# Side-chain changes in a nanobody designed against maltose O-acetyltransferase

The target is maltose O-acetyltransferase from *Streptococcus mitis*, possibly a single domain of it, and the binder is a 114-residue nanobody.

Target sequence: MISEYQKMIAGEVYRPSDPELRALAQASRQKQSAFNKEEDPLKWAEIIKDWFGSTGQNLYINPRLVVNYGVNIHLGENFYSNWNLTMLDVCPIRIGDNAMIGPNCQFLTPLHPLDPQERNSASLLLSEIISGLEEVSLSFLE

Starting nanobody: QVQLVETGGGLVQPGGSLRLSCTASGFSIGNFWMTWYRQAPGKQRELVAVIGRLGETTNYTDSVRGRFTISRDNTKNMVYLQMNSLKPEDTAVYYCNVVGSDSWGQGTQVTVSS

Here is the predicted structure of the unmutated complex.
């Protein structure tokens, strides 16, 4: 039987109330709170490395950070983000090496599969994230 | 071949303790969030605990919170479940897994009875 987690990351219809998904989301909210309250920049990376699905050795993310799960986020080496990064990682978010993200950027994945003919204002195409020193600023309010 | 093997189950009296071990082979657990699940006879498999990649982030189902502790040793490629203050309702086959996987090992039987 395919898990609700597998449905979620595949972009299929899933139940967010599933106990596994709730446990992961609750763990993520605890990490998000700890990260956003932490004032020592040396500790910011340690929190992210435990929390995110994968990262490089060098990373720097300025608070405030908002994510759904964290476990679905995969960062390359030398990731940098300025203030107020939002990553809604219902589906995997994969960002290559040397990304330099400006303030108030949003990476939004779909909450469930959508008709391909619909414009998905809540989605970010993950394959378009470029490795390199590049500022990406996307703003989306629903 | 990718494999997760659970050990450490047994028969124990109420109030007792057991430590379960999960040994991974064919892949590194350091790249994954890990879980413990359990399945009692006639019931669906249910989540017990989750743990982050480095062992700092944990969460538990309410019925075991404060009694069970999940931990990991990435250098040994192992995950653990320390179970204290065991109750008859904890009787189940226990399984470890990678988050979201539906490939299950044989598990390890825990039986709590007086």
């Amino acid at each position: 039987m395919i898990s609700e987690y597998q449905k979620m990351i595949a972009g299929e219809v899933y139940r967010p109330s599933d106990p596994e998904l709730r446990a992961l989301a609750q763990a993520s909210r605890q990490k998000q709170s700890a990260f956003n309250k932490e004032e020592d920049p040396l500790k910011w990376a340690e929190i992210i490395k435990d929390w995110f699905g994968s990262t490089g050795q060098n990373l720097y993310i300025n608070p405030r950070l908002v994510v759904n799960y964290g476990v679905n986020i995969h960062l390359g080496e030398n990731f940098y983000s300025n203030w107020n990064l939002t990553m809604l990682d219902v589906c995997p978010i994969r960002i290559g090496d040397n990304a330099m993200i400006g303030p108030n950027c949003q990476f939004l994945t779909p909450l469930h599969p959508l008709d391909p003919q619909e414009r998905n204002s809540a989605s970010l195409l993950l394959s378009e994230i470029i490795s390199g020193l590049e500022e990406v600023s996307l703003s989306f309010l629903e | 071949q990718v494999q997760l093997v659970e050990t450490g189950g047994g028969l124990v009296q109420p109030g007792g303790s057991l430590r379960l071990s999960c040994t991974a082979s064919g892949f590194s657990i350091g790249n994954f969030w890990m879980t413990w699940y359990r399945q009692a006879p006639g019931k669906q498999r249910e989540l017990v605990a989750v743990i982050g990649r480095l062992g700092e982030t944990t969460n538990y189902t309410d019925s075991v919170r404060g009694r069970f502790t999940i931990s990991r040793d990435n250098t040994k490629n192992m995950v653990y479940l320390q179970m204290n203050s065991l109750k008859p309702e904890d009787t189940a086959v226990y399984y470890c897994n990678v988050v979201g996987s539906d490939s299950w090992g044989q598990g390890t039987q825990v039986t709590v009875s007086s």

All structures and binding outcomes here come from computation, with no experimental measurement. Residues are numbered sequentially along each chain, without an antibody numbering scheme.

The site on the target is largely helical. It includes a nonpolar patch formed by Ala23, Leu24, Ala27, Trp51 and Val71, and a charged region containing Lys31, Glu46, Lys49 and Asp50. The nanobody's Trp33, in the first binding loop (CDR1), lies on the patch. CDR2 gathers around the target's Asp50, while CDR3 reaches toward its N-terminus.

Each variant is made from, and compared with, the best design so far, called the baseline.

## Glycine 52 to serine

Changing glycine 52 to serine in CDR2 improves predicted binding. Glycine only grazes the target's Asp50, whereas serine rests against it and forms a hydrogen bond. A small hydroxyl group suits a nearby carboxylate, and the new bond appears to outweigh contacts lost by the binder's Leu54, Glu56 and Thr57. Ser52 joins the baseline.

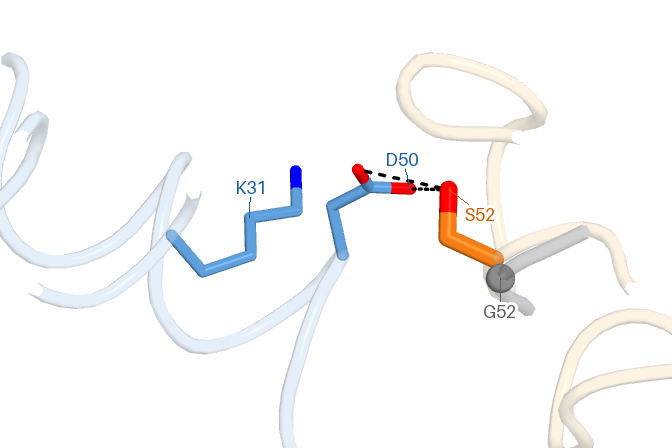
Glycine 52 to serine near the target's Lys31 and Asp50, with the old residue in gray, the new in orange and target residues in blue. Throughout, dashed lines are the polar contacts of just the one model drawn; the text counts only contacts that most of the models share.

## Glutamate 56 to arginine and glycine 100 to leucine

With glutamate 56 changed to arginine and glycine 100 to leucine, the nanobody is predicted to bind much worse, and it cannot be placed reliably on the target. In the baseline, Glu56 of CDR2 forms a salt bridge with the target's Lys31, despite lying near the like-charged Asp50. The backbone of Gly100, in CDR3, hydrogen-bonds to the target's Gln6. Charge reversal beside the lysine or added bulk in CDR3 could each be responsible.

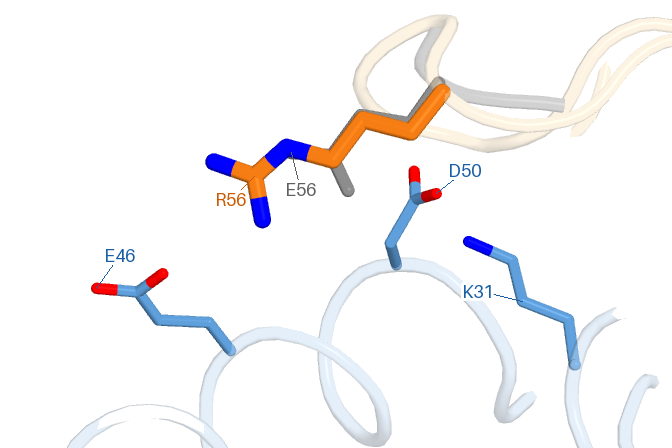
Glutamate 56 to arginine, with the target's Lys31, Glu46 and Asp50.

## Arginine 53 to glycine and serine 101 to tyrosine

Changing arginine 53 to glycine together with serine 101 to tyrosine sharply reduces predicted binding. No dependable complex emerges. Arg53 of CDR2 hydrogen-bonds to the backbone of the target's Lys49 and Phe52, while Ser101 of CDR3 only brushes Gln6. Removing the arginine side chain is a plausible cause, but the tyrosine may also contribute.

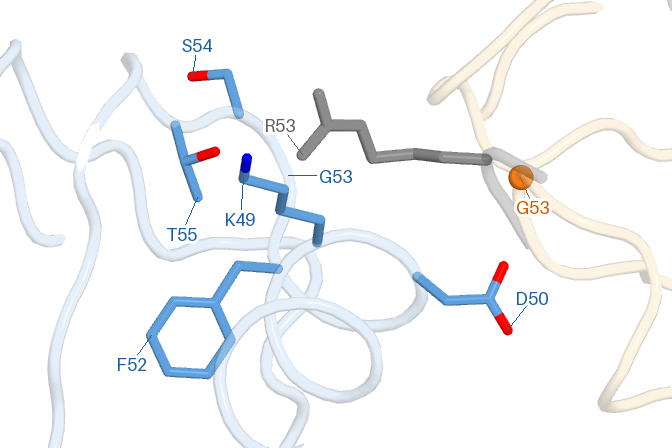
Arginine 53 to glycine, with target residues including Lys49, Asp50 and Phe52.

## Aspartate 102 to serine

The variant changing aspartate 102 to serine is predicted to bind worse. Both residues make only marginal contact with the target's Gln6 from CDR3, so the contacts do not explain the loss.

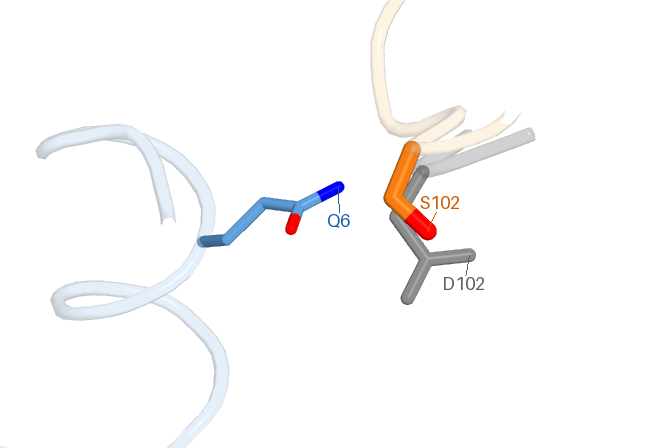
Aspartate 102 to serine beside the target's Gln6.

## Leucine 54 to arginine

Predicted binding is improved when leucine 54 changes to arginine. Leucine lies against the target's Asp50 and hydrogen-bonds to it through the CDR2 backbone. Arginine keeps both interactions, adds contact with the target's Lys49 and reaches Glu46 to form a salt bridge. That charge pair probably more than offsets the nearby positive charge of Lys49. Arg54 is carried forward.

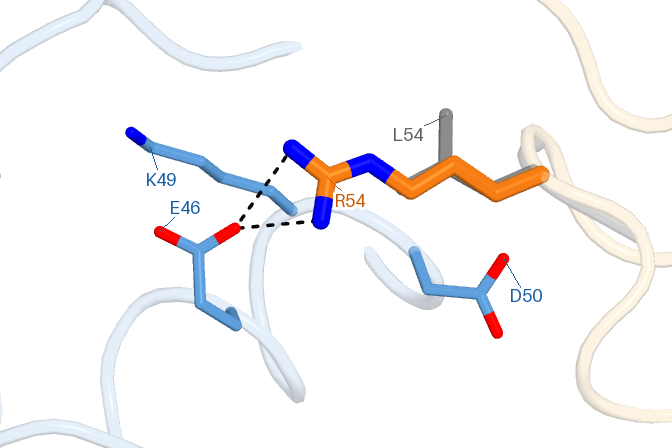
Leucine 54 to arginine among the target's Glu46, Lys49 and Asp50.

## Valine 50 to threonine and serine 52 to phenylalanine

Changing valine 50 to threonine and serine 52 to phenylalanine, both in CDR2, greatly reduces predicted binding and leaves the binder's placement uncertain. Val50 contacts the target's Leu24 in the baseline, and Ser52 bonds to Asp50. Threonine brings polarity to a nonpolar contact, while phenylalanine replaces a hydrogen-bond donor with a bulky ring. This variant cannot separate the effects.

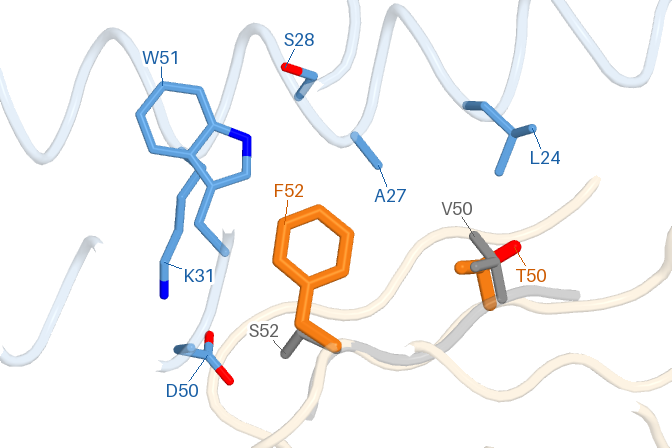
Valine 50 to threonine and serine 52 to phenylalanine, with target residues including Leu24, Ala27, Asp50 and Trp51.

## Serine 52 to aspartate

With serine 52 changed to aspartate, predicted binding is far worse, and the model finds no convincing docked arrangement. The hydroxyl that bonds to the target's Asp50 gives way to another carboxylate. Repulsion between the acids is the likely reason, consistent with a position that favors a small neutral donor.

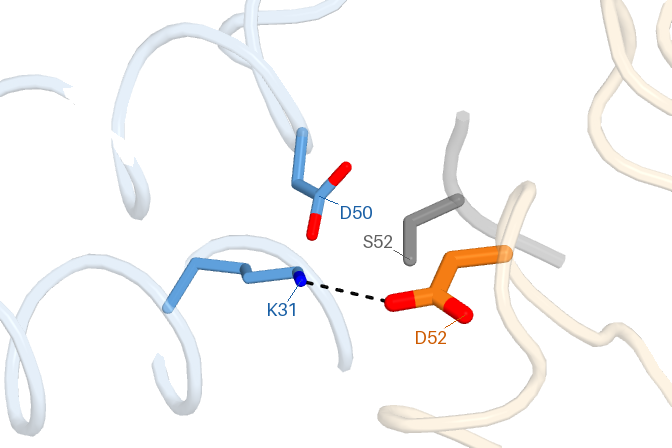
Serine 52 to aspartate near the target's Lys31 and Asp50.

## Tryptophan 33 to isoleucine

Changing tryptophan 33 to isoleucine causes a large fall in predicted binding, with no trustworthy structure for the complex. The CDR1 tryptophan covers the target's Ala27, Trp51 and Val71 and hydrogen-bonds to the backbone at Asp50 and Trp51. Isoleucine is also hydrophobic, but lacks the broad ring and its NH donor, so hydrophobicity alone seems insufficient.

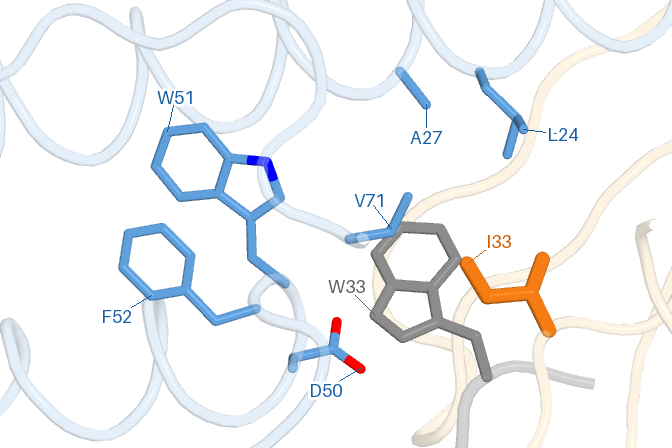
Tryptophan 33 to isoleucine, with target residues including Leu24, Ala27, Trp51 and Val71.

## Glycine 100 to glutamate

The change of glycine 100 to glutamate reduces predicted binding. The backbone bond to the target's Gln6 survives, glutamate adds contact with Tyr5, and the binder's Thr57 gains contact with the target's Gln30. These additions do not explain the decline. The loop may need glycine's flexibility, or the new charge may sit poorly near the target's Glu20.

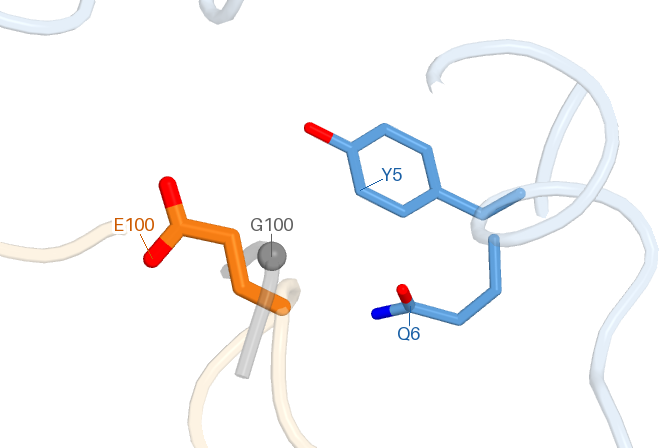
Glycine 100 to glutamate beside the target's Tyr5 and Gln6.

## Glycine 55 to tyrosine

When glycine 55 changes to tyrosine, the nanobody is predicted to bind much worse. Either residue scarcely meets the target's Asp50, so direct contacts offer no explanation. Glycine can adopt backbone angles that are unfavorable for other residues, and this part of CDR2 may depend on them.

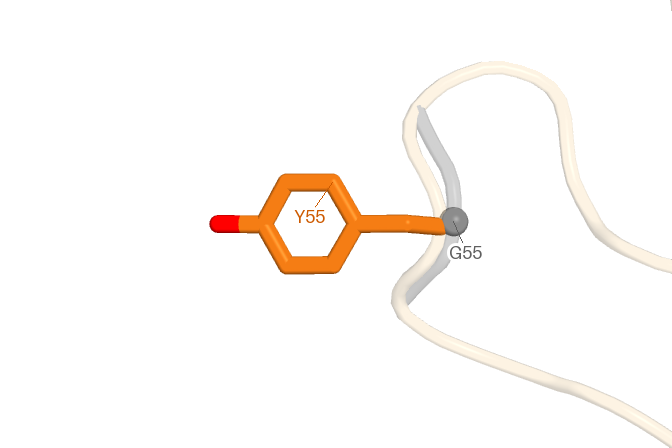
Glycine 55 to tyrosine, with no target residue near enough to be drawn.

## Threonine 57 to serine

Changing threonine 57 to serine leaves predicted binding essentially unchanged. Serine preserves the CDR2 hydrogen bond to the target's Lys31 but loses threonine's packing against Ala27 and Lys31. The methyl group therefore appears to contribute little. The baseline keeps Thr57.

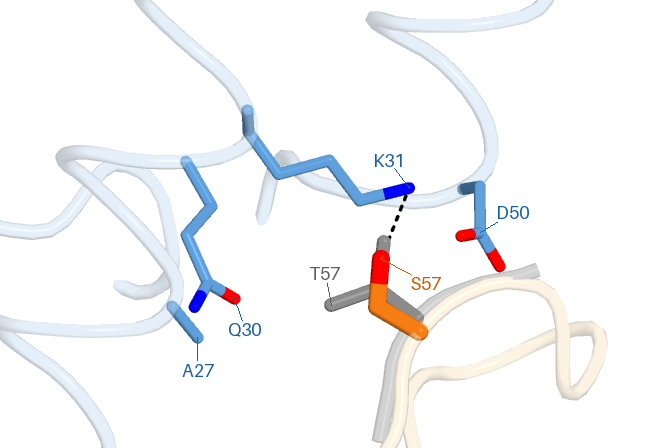
Threonine 57 to serine, with the target's Ala27, Gln30, Lys31 and Asp50.

## Arginine 54 to glycine

Predicted binding is reduced by changing arginine 54 to glycine. The backbone bond to the target's Asp50 remains, but the Glu46 salt bridge and the packing against Lys49 and Asp50 disappear. Arginine outperforms both leucine and glycine here, which suggests that its reach and charge are useful.

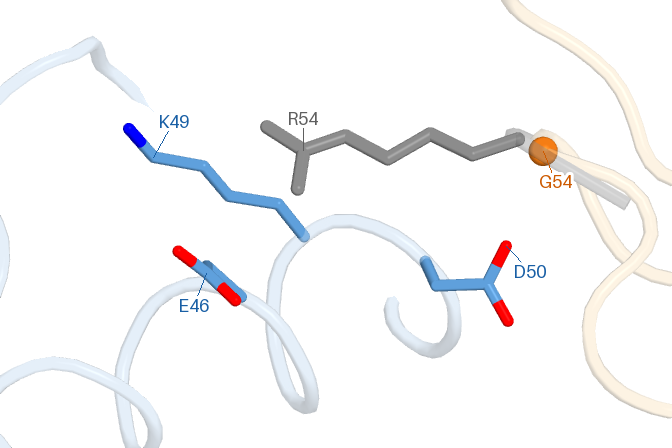
Arginine 54 to glycine, with the target's Glu46, Lys49 and Asp50.

## Asparagine 59 to valine

The variant changing asparagine 59 to valine is predicted to bind far better. This CDR2 asparagine touches the target's Ala23 and hydrogen-bonds to its backbone and to Gln26. Valine gives up those bonds and fits against Ala23, Gln26 and Ala27, while the binder's Gly55 gains a backbone bond to the target's Asp50.

Polar groups must shed water to bond across an interface, so their net benefit can be small. Covering this alanine-rich helix face with a nonpolar side chain probably gains more. Val59 enters the baseline.

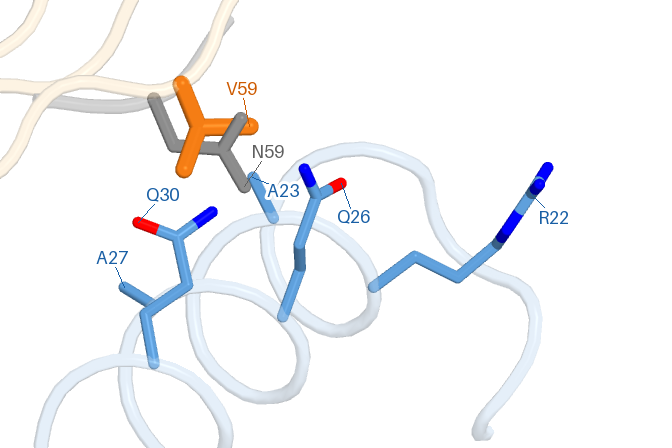
Asparagine 59 to valine, with target residues including Ala23, Gln26 and Ala27.

## Valine 50 to threonine

On its own, changing valine 50 to threonine greatly reduces predicted binding. Valine lightly touches the target's Ala23 and Leu24, whereas threonine makes no consistent contact. The binder's Trp33 also loses the target's Leu24, its Leu47 shifts from Pro19 to Ala23, and its Gly100 loses a bond to Ser3. Since valine and threonine are similar in shape, the hydroxyl probably disturbs a nonpolar cluster that positions neighboring residues.

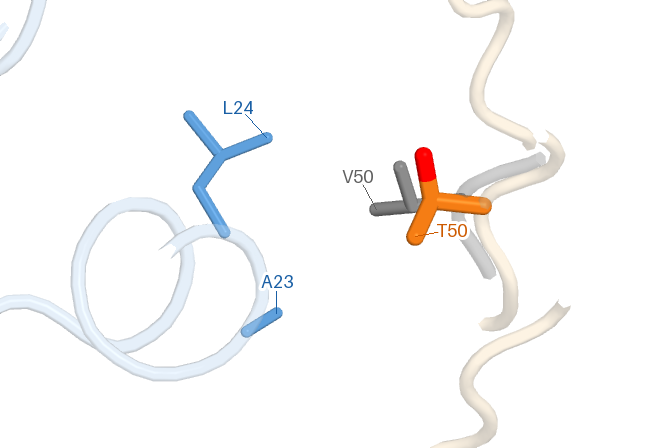
Valine 50 to threonine facing the target's Ala23 and Leu24.

## Valine 99 to methionine

With valine 99 changed to methionine, predicted binding drops steeply. The CDR3 valine sits against the target's Tyr5 and Leu24. Methionine retains Leu24 but trades Tyr5 for Glu20 and Val71. In CDR2, Arg53 and Gly55 lose backbone bonds to the target's Asp50, although Arg53 gains a bond to the target's Gly53. The longer side chain may shift how the whole nanobody sits.

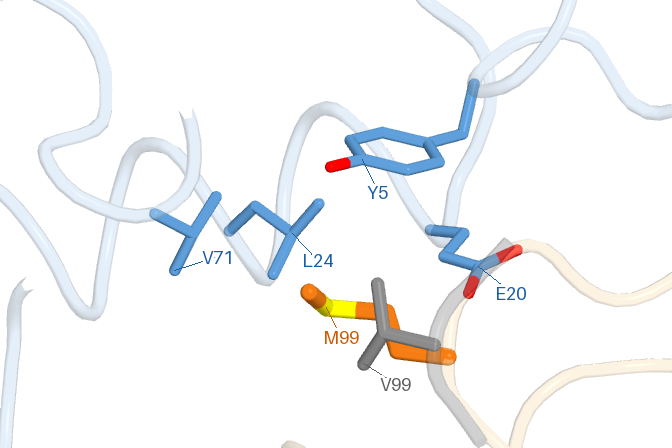
Valine 99 to methionine among the target's Tyr5, Glu20, Leu24 and Val71.

## Valine 98 to isoleucine and glycine 100 to aspartate

Changing valine 98 to isoleucine and glycine 100 to aspartate gives much worse predicted binding. Neither residue at CDR3 position 98 maintains contact with the target. Aspartate touches the target's Tyr5 but loses glycine's backbone bonds to Ser3, Gln6 and Glu20, and some CDR2 contacts also vanish. The earlier glutamate result makes position 100 a suspect, although an indirect effect of isoleucine remains possible.

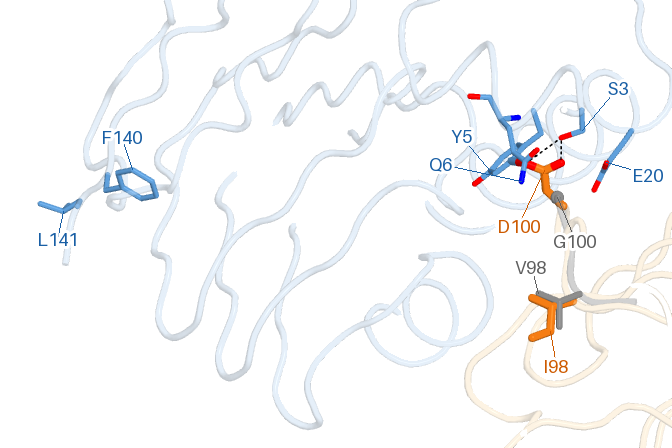
Valine 98 to isoleucine and glycine 100 to aspartate, with target residues including Ser3, Tyr5, Gln6 and Glu20.

## Valine 99 to threonine

The nanobody is predicted to bind far worse when valine 99 changes to threonine. Like methionine, threonine keeps the target's Leu24 and meets Glu20 instead of Tyr5. The binder's Leu47, Arg53 and Val59 each lose contact with part of the site. With both a longer and a more polar replacement faring poorly, this position seems to need compact shape and nonpolar character together.

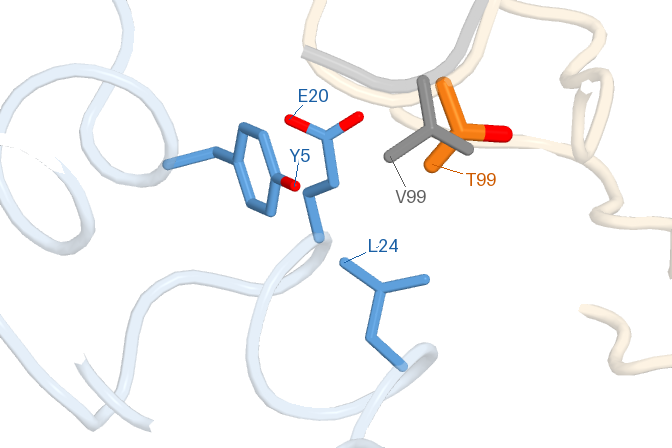
Valine 99 to threonine, with the target's Tyr5, Glu20 and Leu24.

## Arginine 53 to lysine and aspartate 102 to leucine

Changing arginine 53 to lysine and aspartate 102 to leucine improves predicted binding. Lysine preserves arginine's interactions with the target's Lys49, Asp50 and Phe52 and adds a hydrogen bond to the backbone of Gly53. Aspartate only skims the target's N-terminus, whereas leucine settles against Met1, Ile2 and Ser3. An amino group suits backbone carbonyls and leucine suits nonpolar neighbors, so either change or both could supply the gain. Both are kept.

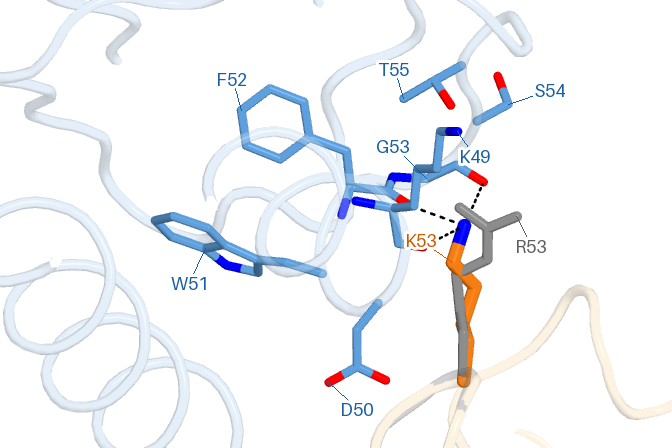
Arginine 53 to lysine, with target residues including Lys49, Asp50, Phe52 and Gly53.

## The resulting design

The best design carries Ser52, Lys53, Arg54, Val59 and Leu102. It is predicted to bind far better than the starting nanobody, and its interface is modelled with confidence.

Final sequence: QVQLVETGGGLVQPGGSLRLSCTASGFSIGNFWMTWYRQAPGKQRELVAVISKRGETTVYTDSVRGRFTISRDNTKNMVYLQMNSLKPEDTAVYYCNVVGSLSWGQGTQVTVSS

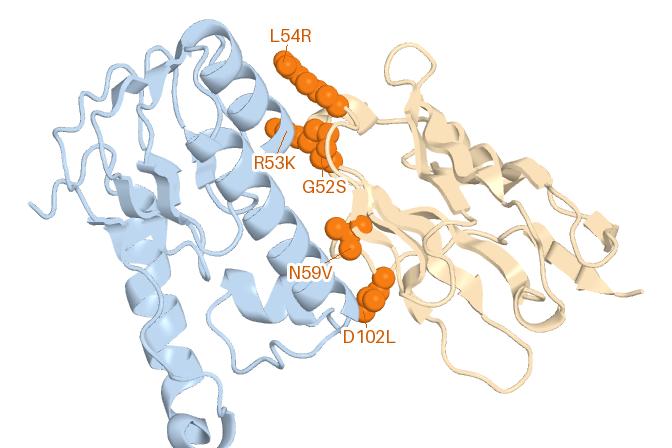
The final complex, with the target in pale blue, the binder in pale orange and side chains that differ from the start as orange spheres.

## What the predictions favor against this target

On the target's nonpolar patch and the adjoining helix face, the predictions favor a binder with tryptophan at 33 and compact nonpolar valines at 50, 59 and 99. The framework borders this region, with Leu47 against the target's Pro19 and Tyr37 bonded to Glu20, although neither position is varied.

Around the target's Asp50, they favor a small hydroxyl at binder position 52, a long basic donor at 53 for the target's backbone, and arginine at 54 to reach Glu46. The binder's Glu56 pairs with the target's Lys31, and either threonine or serine at 57 can bond to that lysine. Leucine at 102 fits the target's N-terminus, though the evidence for positions 53, 56 and 102 rests largely on paired changes.

The changes to avoid in the binder are an acid at 52, a smaller aliphatic residue at 33, polarity at 50 or 99, and extra length at 99. Glycines 55 and 100, which bond to the target through their backbones, are best retained.